# Redesigning a minibinder against an Arm DNA-binding domain-containing protein

Our target was an Arm DNA-binding domain-containing protein from Pseudomonas.

Target sequence: MLTERQIRALKPAEKEYTVSDGRSARGEGVLMLRVRPNGTKEFYFQRRKNGRKLKTKLGTWPTMALTEARDRCREEKEIQVEAGTFKELMAAYVAKLKQEGAASAEHVEWSFKHYVSEPFPTLVERPAVLIGPADIRDILAKMIAGGVTTMTNRVRSRLHSAFQSALQQDYNPAPIWSRKIASA

Starting minibinder: MLTKEQKEEIKETFRKEVKKIRESIKEKGLSKGEGFEWLMEYLEKYFKKEISDIDLSEYNPEIDDIFFEWIKKMFDEDLSDEELVKAMEDILDQ

Backbone model:
């Protein structure tokens, strides 16, 4: 566990180095402090997902205090949990359509399973906030390569609606961070 | 969304094509989901050939609900060709 006194005492070295503000549980993130050779000290939130390290810069010490950095990490963790996985985002959208009485909701569910979940089983387990335009293009490209024509546009439209719906579902007390959606 | 003229065009299409549509889906052994995809692709080609202003190339919730509701009736109910045409007419007139 870091303290403000410990941060102030950290000295630059020839190469940058990092110090953690605690232990990381599996899948959880940890607050890190990076000390650059020029003496700059920067907070970032580091987590692992599917074997990848993901880093989010939070701010620079002392402009950002340690307590503020910890609060930002807590917010990051809450957003990741509340946004859920890509699979959960799609399921929530289908549930919304069923609640609204849309007759085609059953087919939307089938199409998400058939064109997204089954071909991309690792992708759908990623946090929804980490899904970007390149991921969507990969899904659509695979459909096109398989000779799908009419349904490719339909799946693109429904994925867009599903992500749009998730942004409108930010009634949770924690804020949902903006993420890039595939351009129309 | 669909105009009165477009609804009448869809009704007439189903009067002409219901037998072929049902036989094609049955012969291919398609599930309900696959049958809907086949239907949408078939109708897109049909309306393009007829130089119709009905456009099925883009997702439209109203249109998709109409055709999927009909697909459900074809799969879930033991209906004749005439009853299936009536079902489409009823769905469009809601």
């Amino acid at each position: 566990m870091l303290t403000e006194r410990q941060i102030r005492a950290l000295k630059p070295a020839e190469k940058e180095y990092t110090v953690s503000d605690g232990r990381s549980a599996r899948g959880e993130g940890v607050l890190m402090l990076r000390v650059r050779p020029n003496g700059t000290k920067e907070f970032y939130f580091q987590r692992r997902k599917n074997g990848r390290k993901l880093k989010t810069k939070l701010g620079t010490w002392p402009t950002m205090a340690l307590t503020e950095a910890r609060d930002r990490c807590r917010e990051e963790k809450e957003i990741q949990v509340e946004a859920g996985t890509f699979k959960e985002l799609m399921a929530a959208y289908v549930a919304k359509l069923k609640q609204e009485g849309a007759a085609s909701a059953e087919h939307v569910e089938w199409s998400f399973k058939h064109y997204v979940s089954e071909p991309f089983p690792t992708l759908v387990e990623r946090p929804a906030v980490l899904i970007g335009p390149a991921d969507i293009r990969d899904i659509l490209a695979k459909m096109i390569a398989g000779g799908v024509t009419t349904m490719t546009n339909r799946v693109r439209s429904r994925l867009h609606s599903a992500f749009q719906s998730a942004l409108q579902q930010d009634y949770n007390p924690a804020p949902i961070w903006s993420r890039k959606i595939a351009s129309a | 969304m669909l105009t009165k003229e477009q609804k009448e065009e869809i009704k007439e299409t189903f009067r002409k094509e219901v037998k072929k549509i049902r036989e094609s889906i049955k012969e291919k052994g398609l599930s309900k989901g696959e049958g809907f995809e086949w239907l949408m692709e078939y109708l897109e080609k049909y309306f393009k050939k007829e130089i119709s202003d009905i456009d099925l190339s883009e997702y439209n919730p109203e249109i998709d609900d109409i055709f999927f509701e009909w697909i459900k009736k074809m799969f879930d109910e033991d209906l004749s060709d005439e009853e299936l045409v009536k079902a489409m007419e009823d769905i469009l007139d809601q």

Every structure and outcome here came from a model's prediction, and none from an experiment.

## 1. Glu37 to Pro

Let's begin in the binder's second helix, with Glu37 to Pro. The glutamate lay against the target's Trp110, Tyr115 and Met151, and hydrogen-bonded to Tyr115. In the prediction, this variant seemed to bind about as strongly as its parent, the starting design, which was kept. Proline still touched Trp110 and Met151, so the Tyr115 bond was apparently dispensable.

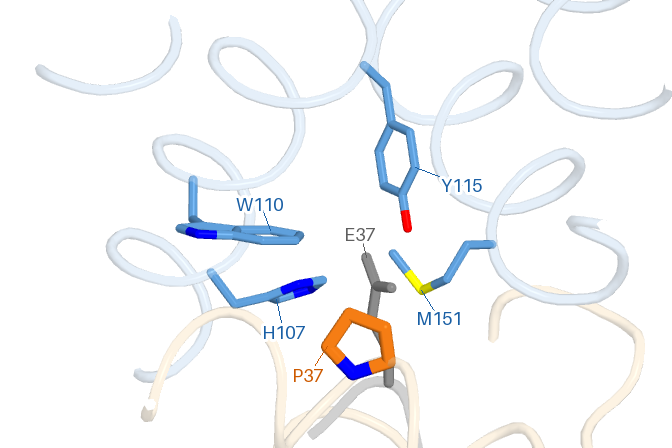
Glu37 to Pro, with the old side chain gray, the new one orange, and target residues His107, Trp110, Tyr115 and Met151 blue. Dashes in these pictures mark polar contacts in a single prediction; the text goes by what most predictions agree on, which may be fewer bonds.

## 2. Asp65 to Gln

In the binder's third helix came Asp65 to Gln. The aspartate rested on the target's loop residues Ala102 and Ala103, and hydrogen-bonded to Ser104's backbone and side chain. The model said the substitution greatly weakened the interface, so the parent stayed. No reliable complex emerged. Perhaps the longer, neutral glutamine could not reproduce those bonds.

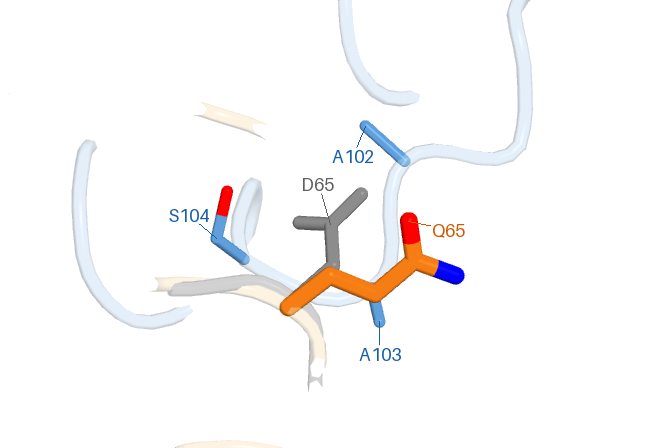
Asp65 to Gln, beside target residues Ala102, Ala103 and Ser104.

## 3. Asp64 to Gly

Next door, Asp64 to Gly replaced a residue that formed a salt bridge with the target's Arg154. As modeled, it appeared to impair binding severely, and it was dropped. The binder could not be placed with confidence. Glycine removed the charge and may also have loosened the helix.

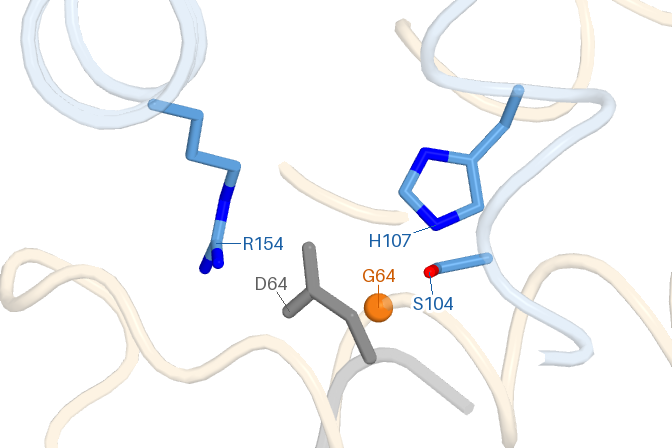
Asp64 to Gly, with target residues Ser104, His107 and Arg154.

## 4. Glu44 to His and Leu56 to Trp

This design paired Glu44 to His, in the second helix, with Leu56 to Trp, in the following loop. Glu44 touched and hydrogen-bonded to the target's Thr150, while Leu56's backbone bonded to its Arg154. Predicted affinity probably stayed level with the parent, which was retained. Histidine touched Thr150, and the binder's Glu41 picked up a hydrogen bond there, possibly compensating. Tryptophan kept the backbone bond, which needed no particular side chain.

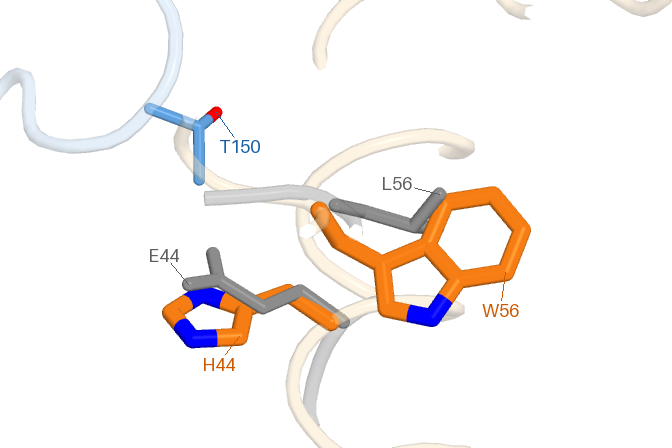
Glu44 to His and Leu56 to Trp, with target Thr150 and the old binder laid onto the new pose.

## 5. Glu34 to Lys

Glu34 to Lys reversed the charge of a second-helix residue that leaned on the target's Trp110. Computed binding seemed about as strong as before, and the parent remained. Lysine touched Trp110 and also the target's His114, suggesting that charge mattered little here.

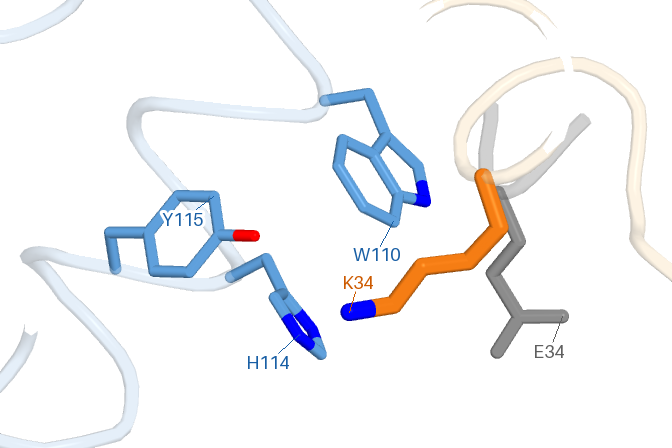
Glu34 to Lys, near target residues Trp110, His114 and Tyr115.

## 6. Met40 to Trp

Along the same helix, Met40 to Trp enlarged a residue that only grazed the target's Arg154. The model said interface strength was essentially unchanged, so methionine stayed. Tryptophan settled against the target's Met151 and Arg154, but the binder's Leu56 lost its backbone bond to Arg154. Gain and loss may have canceled.

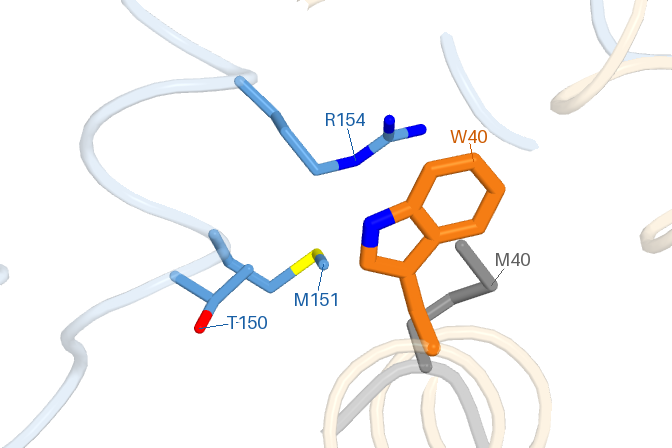
Met40 to Trp, with target residues Thr150, Met151 and Arg154.

## 7. Lys72 to Arg

What about Lys72 to Arg, in the third helix? The lysine just brushed the target's Ala103 and Glu106. When modeled, the substitution appeared to leave binding unaffected, and it was not carried forward. Arginine hydrogen-bonded to Ala103's backbone, perhaps gaining too little to offset ordering such a flexible side chain.

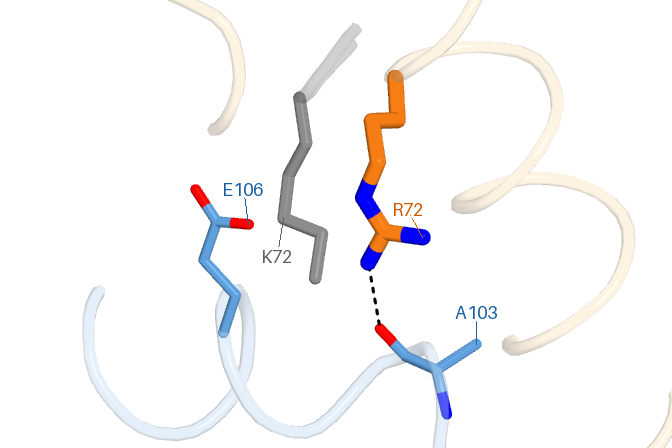
Lys72 to Arg, beside target residues Ala103 and Glu106.

## 8. Phe68 to Leu

One helical turn back, Phe68 to Leu replaced a ring lying against the target's Ser104, Glu106 and His107. Predicted affinity probably held level, and the parent was kept. Leucine still touched Ser104 and His107. Elsewhere, the binder's Lys72 gained a hydrogen bond to target Ala103, while Glu44 lost its bond to target Thr150 and Asp65 its bond to Ser104's backbone. The ring itself looked unnecessary.

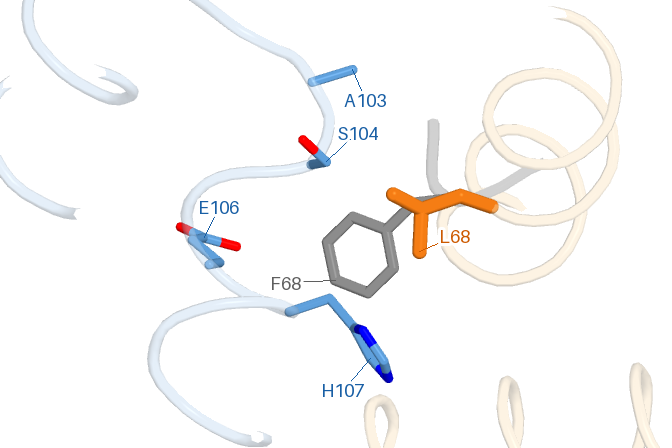
Phe68 to Leu, with target residues Ala103, Ser104, Glu106 and His107.

## 9. Asp65 to Leu

Asp65 to Leu put a hydrophobic side chain where aspartate met the target's Ala102, Ala103 and Ser104. In the prediction, this variant seemed to bind far less strongly than the parent, and it was set aside. The model found no convincing arrangement. Leucine roughly resembles aspartate in shape, so the missing polar group was the likely problem.

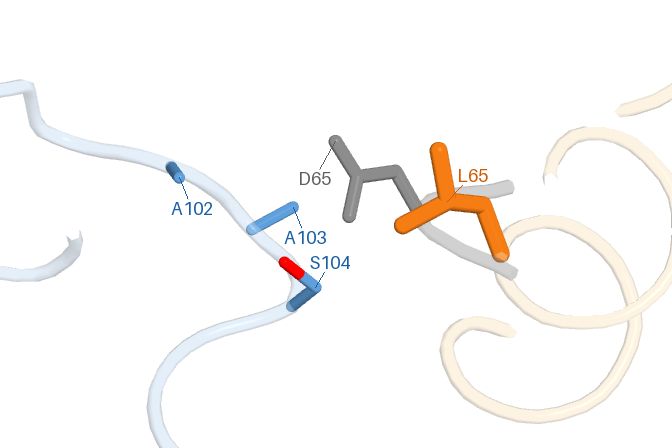
Asp65 to Leu, near target residues Ala102, Ala103 and Ser104.

## 10. Asp64 to Thr

Asp64 to Thr swapped the salt-bridge partner of the target's Arg154 for a small polar residue. The model said this weakened the interface sharply, so the parent stayed. There were no trustworthy contacts to inspect, but a hydroxyl presumably could not stand in for a carboxylate.

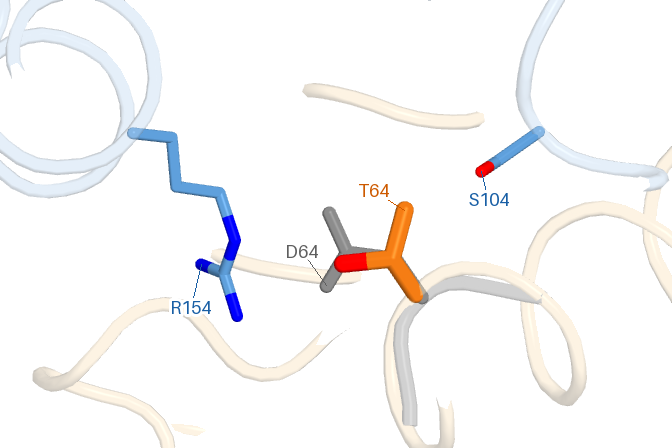
Asp64 to Thr, laid onto the parent's pose, with target residues Ser104 and Arg154.

## 11. Asp65 to Val

With Asp65 to Val, a compact, branched residue replaced the one that hydrogen-bonded to the target's Ser104. Modeled binding appeared badly impaired, and the design was discarded. Its placement on the target was uncertain. Like glutamine and leucine, valine lacked the short, charged side chain that this site seemed to need.

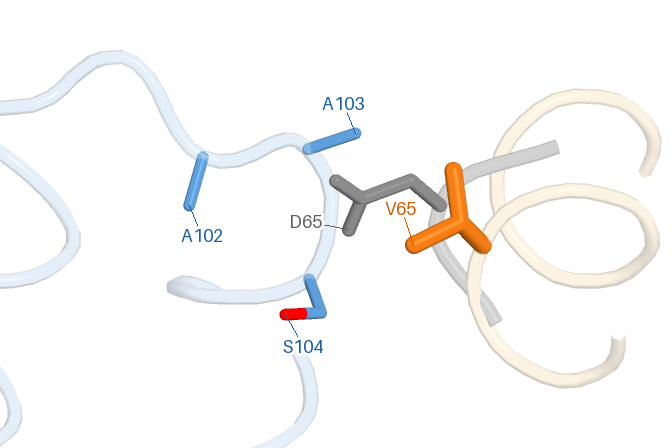
Asp65 to Val, beside target residues Ala102, Ala103 and Ser104.

## 12. Asp64 to Asn

Asp64 to Asn turned the carboxylate facing the target's Arg154 into an amide. Predicted affinity probably sank far below that of the parent, which was retained. No dependable pose came out. Notice that asparagine nearly preserved the size and shape: together with glycine and threonine, it pointed to the negative charge as what mattered.

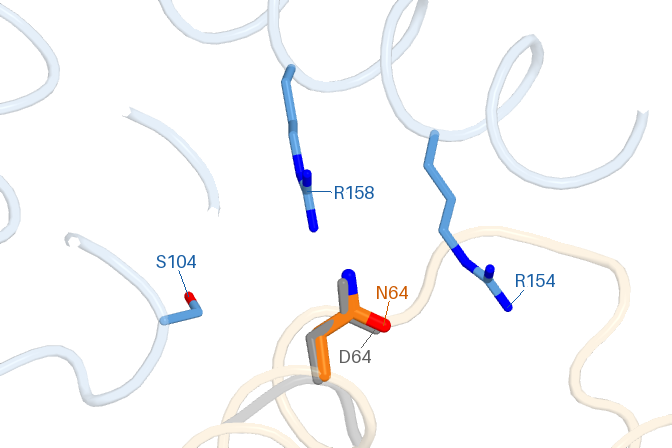
Asp64 to Asn, with target residues Ser104, Arg154 and Arg158.

## 13. Gly33 to Tyr

Back in the second helix came Gly33 to Tyr. The glycine made only faint contact with the target's His107 and Trp110. In the prediction, this variant seemed to bind far more strongly, and it became the new parent.

Tyrosine nestled against the target's Glu106, His107 and Trp110, hydrogen-bonded to Glu106, and bonded through its own backbone to His107. The binder's Glu37 now touched His107 too. The ring likely filled space that glycine had left empty, and replacing glycine may also have steadied the helix.

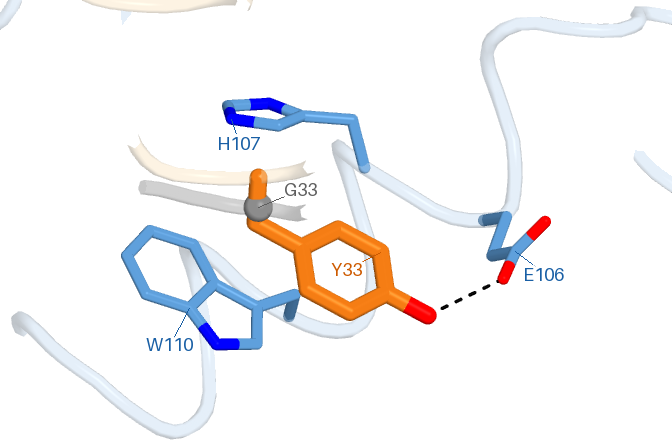
Gly33 to Tyr, with target residues Glu106, His107 and Trp110.

## 14. Tyr59 to Pro

Tyr59 to Pro changed the binder's loop. In the new parent, this tyrosine touched the target's Val108, Ser157 and Arg158, and its backbone hydrogen-bonded to Ser157. The model said the substitution strengthened the interface, and it was carried forward with Tyr33. Proline gave up that bond and sat against the target's Asn153, Arg154 and Ser157. Its rigid ring may have held the loop in a shape suited to that helix.

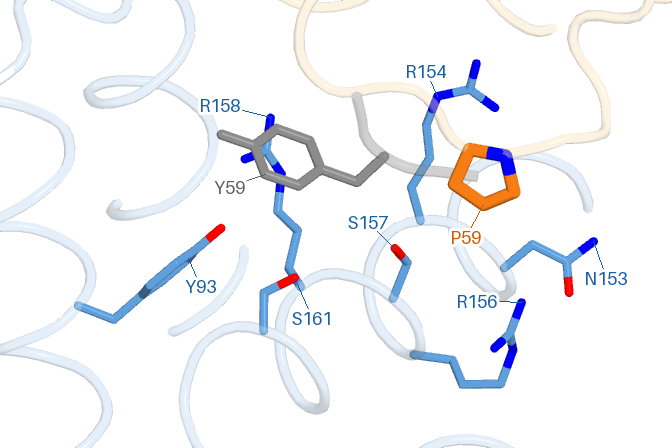
Tyr59 to Pro, with target residues including Asn153, Arg154, Ser157 and Arg158.

## 15. Phe68 to Ala and Lys72 to Asn

This design combined Phe68 to Ala with Lys72 to Asn. Phe68 lay against the target's Ser104, Glu106 and His107, while Lys72 skimmed its Ala103 and Glu106. Modeled together, they appeared to enhance binding over the parent, and both were kept.

Alanine touched Ala103 and Ser104, and asparagine hydrogen-bonded to Ala103's backbone and to His107. The binder's Lys32 traded a salt bridge with Glu106 for contact with His107, while its Glu37 let go of His107. Removing the ring may have let asparagine approach, but neither substitution was tried alone, so we cannot divide the credit.

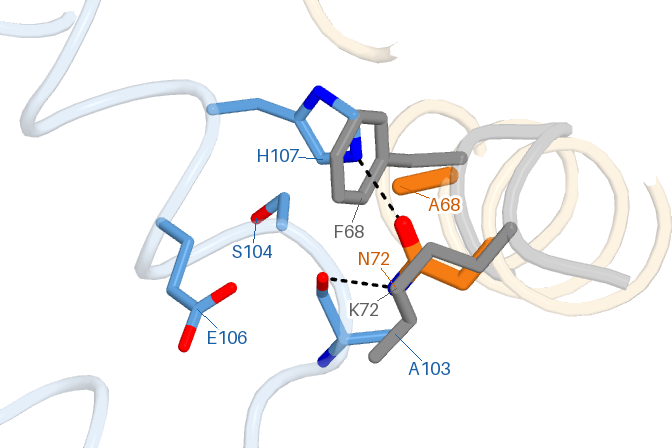
Phe68 to Ala and Lys72 to Asn, with target residues Ala103, Ser104, Glu106 and His107.

## What the predictions favored

That last design was the best overall. It carried Tyr33, Pro59, Ala68 and Asn72, and was predicted to bind far better than the start.

Final sequence: MLTKEQKEEIKETFRKEVKKIRESIKEKGLSKYEGFEWLMEYLEKYFKKEISDIDLSEPNPEIDDIFAEWINKMFDEDLSDEELVKAMEDILDQ

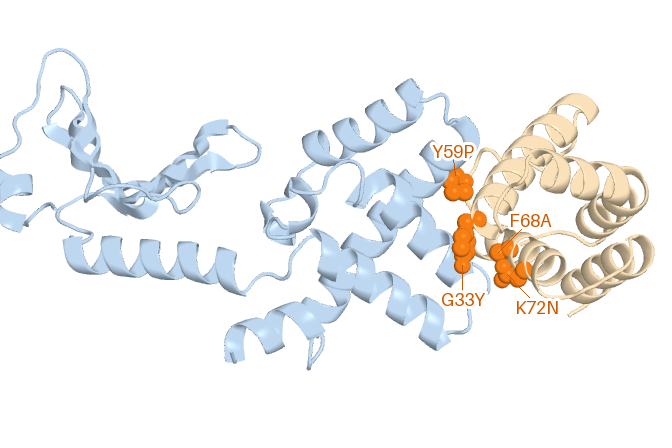
The final complex, with the target pale blue, the binder pale orange, and side chains that differ from the start as orange spheres.

So what did this target want? First, the predictions favored keeping the binder's Asp64, which finally bridged to the target's Arg154 and Arg158, and its Asp65, hydrogen-bonded to the target's Ser104. They also favored tyrosine at binder position 33, against the target's Glu106, His107 and Trp110, a rigid proline at 59, and a small residue at 68 paired with a short amide at 72.

Binder positions 34, 37, 40, 44 and 56 tolerated the substitutions tried, and extra contacts did not always improve predicted binding. The thing to avoid was a neutral residue at 64 or 65, even one closely resembling aspartate.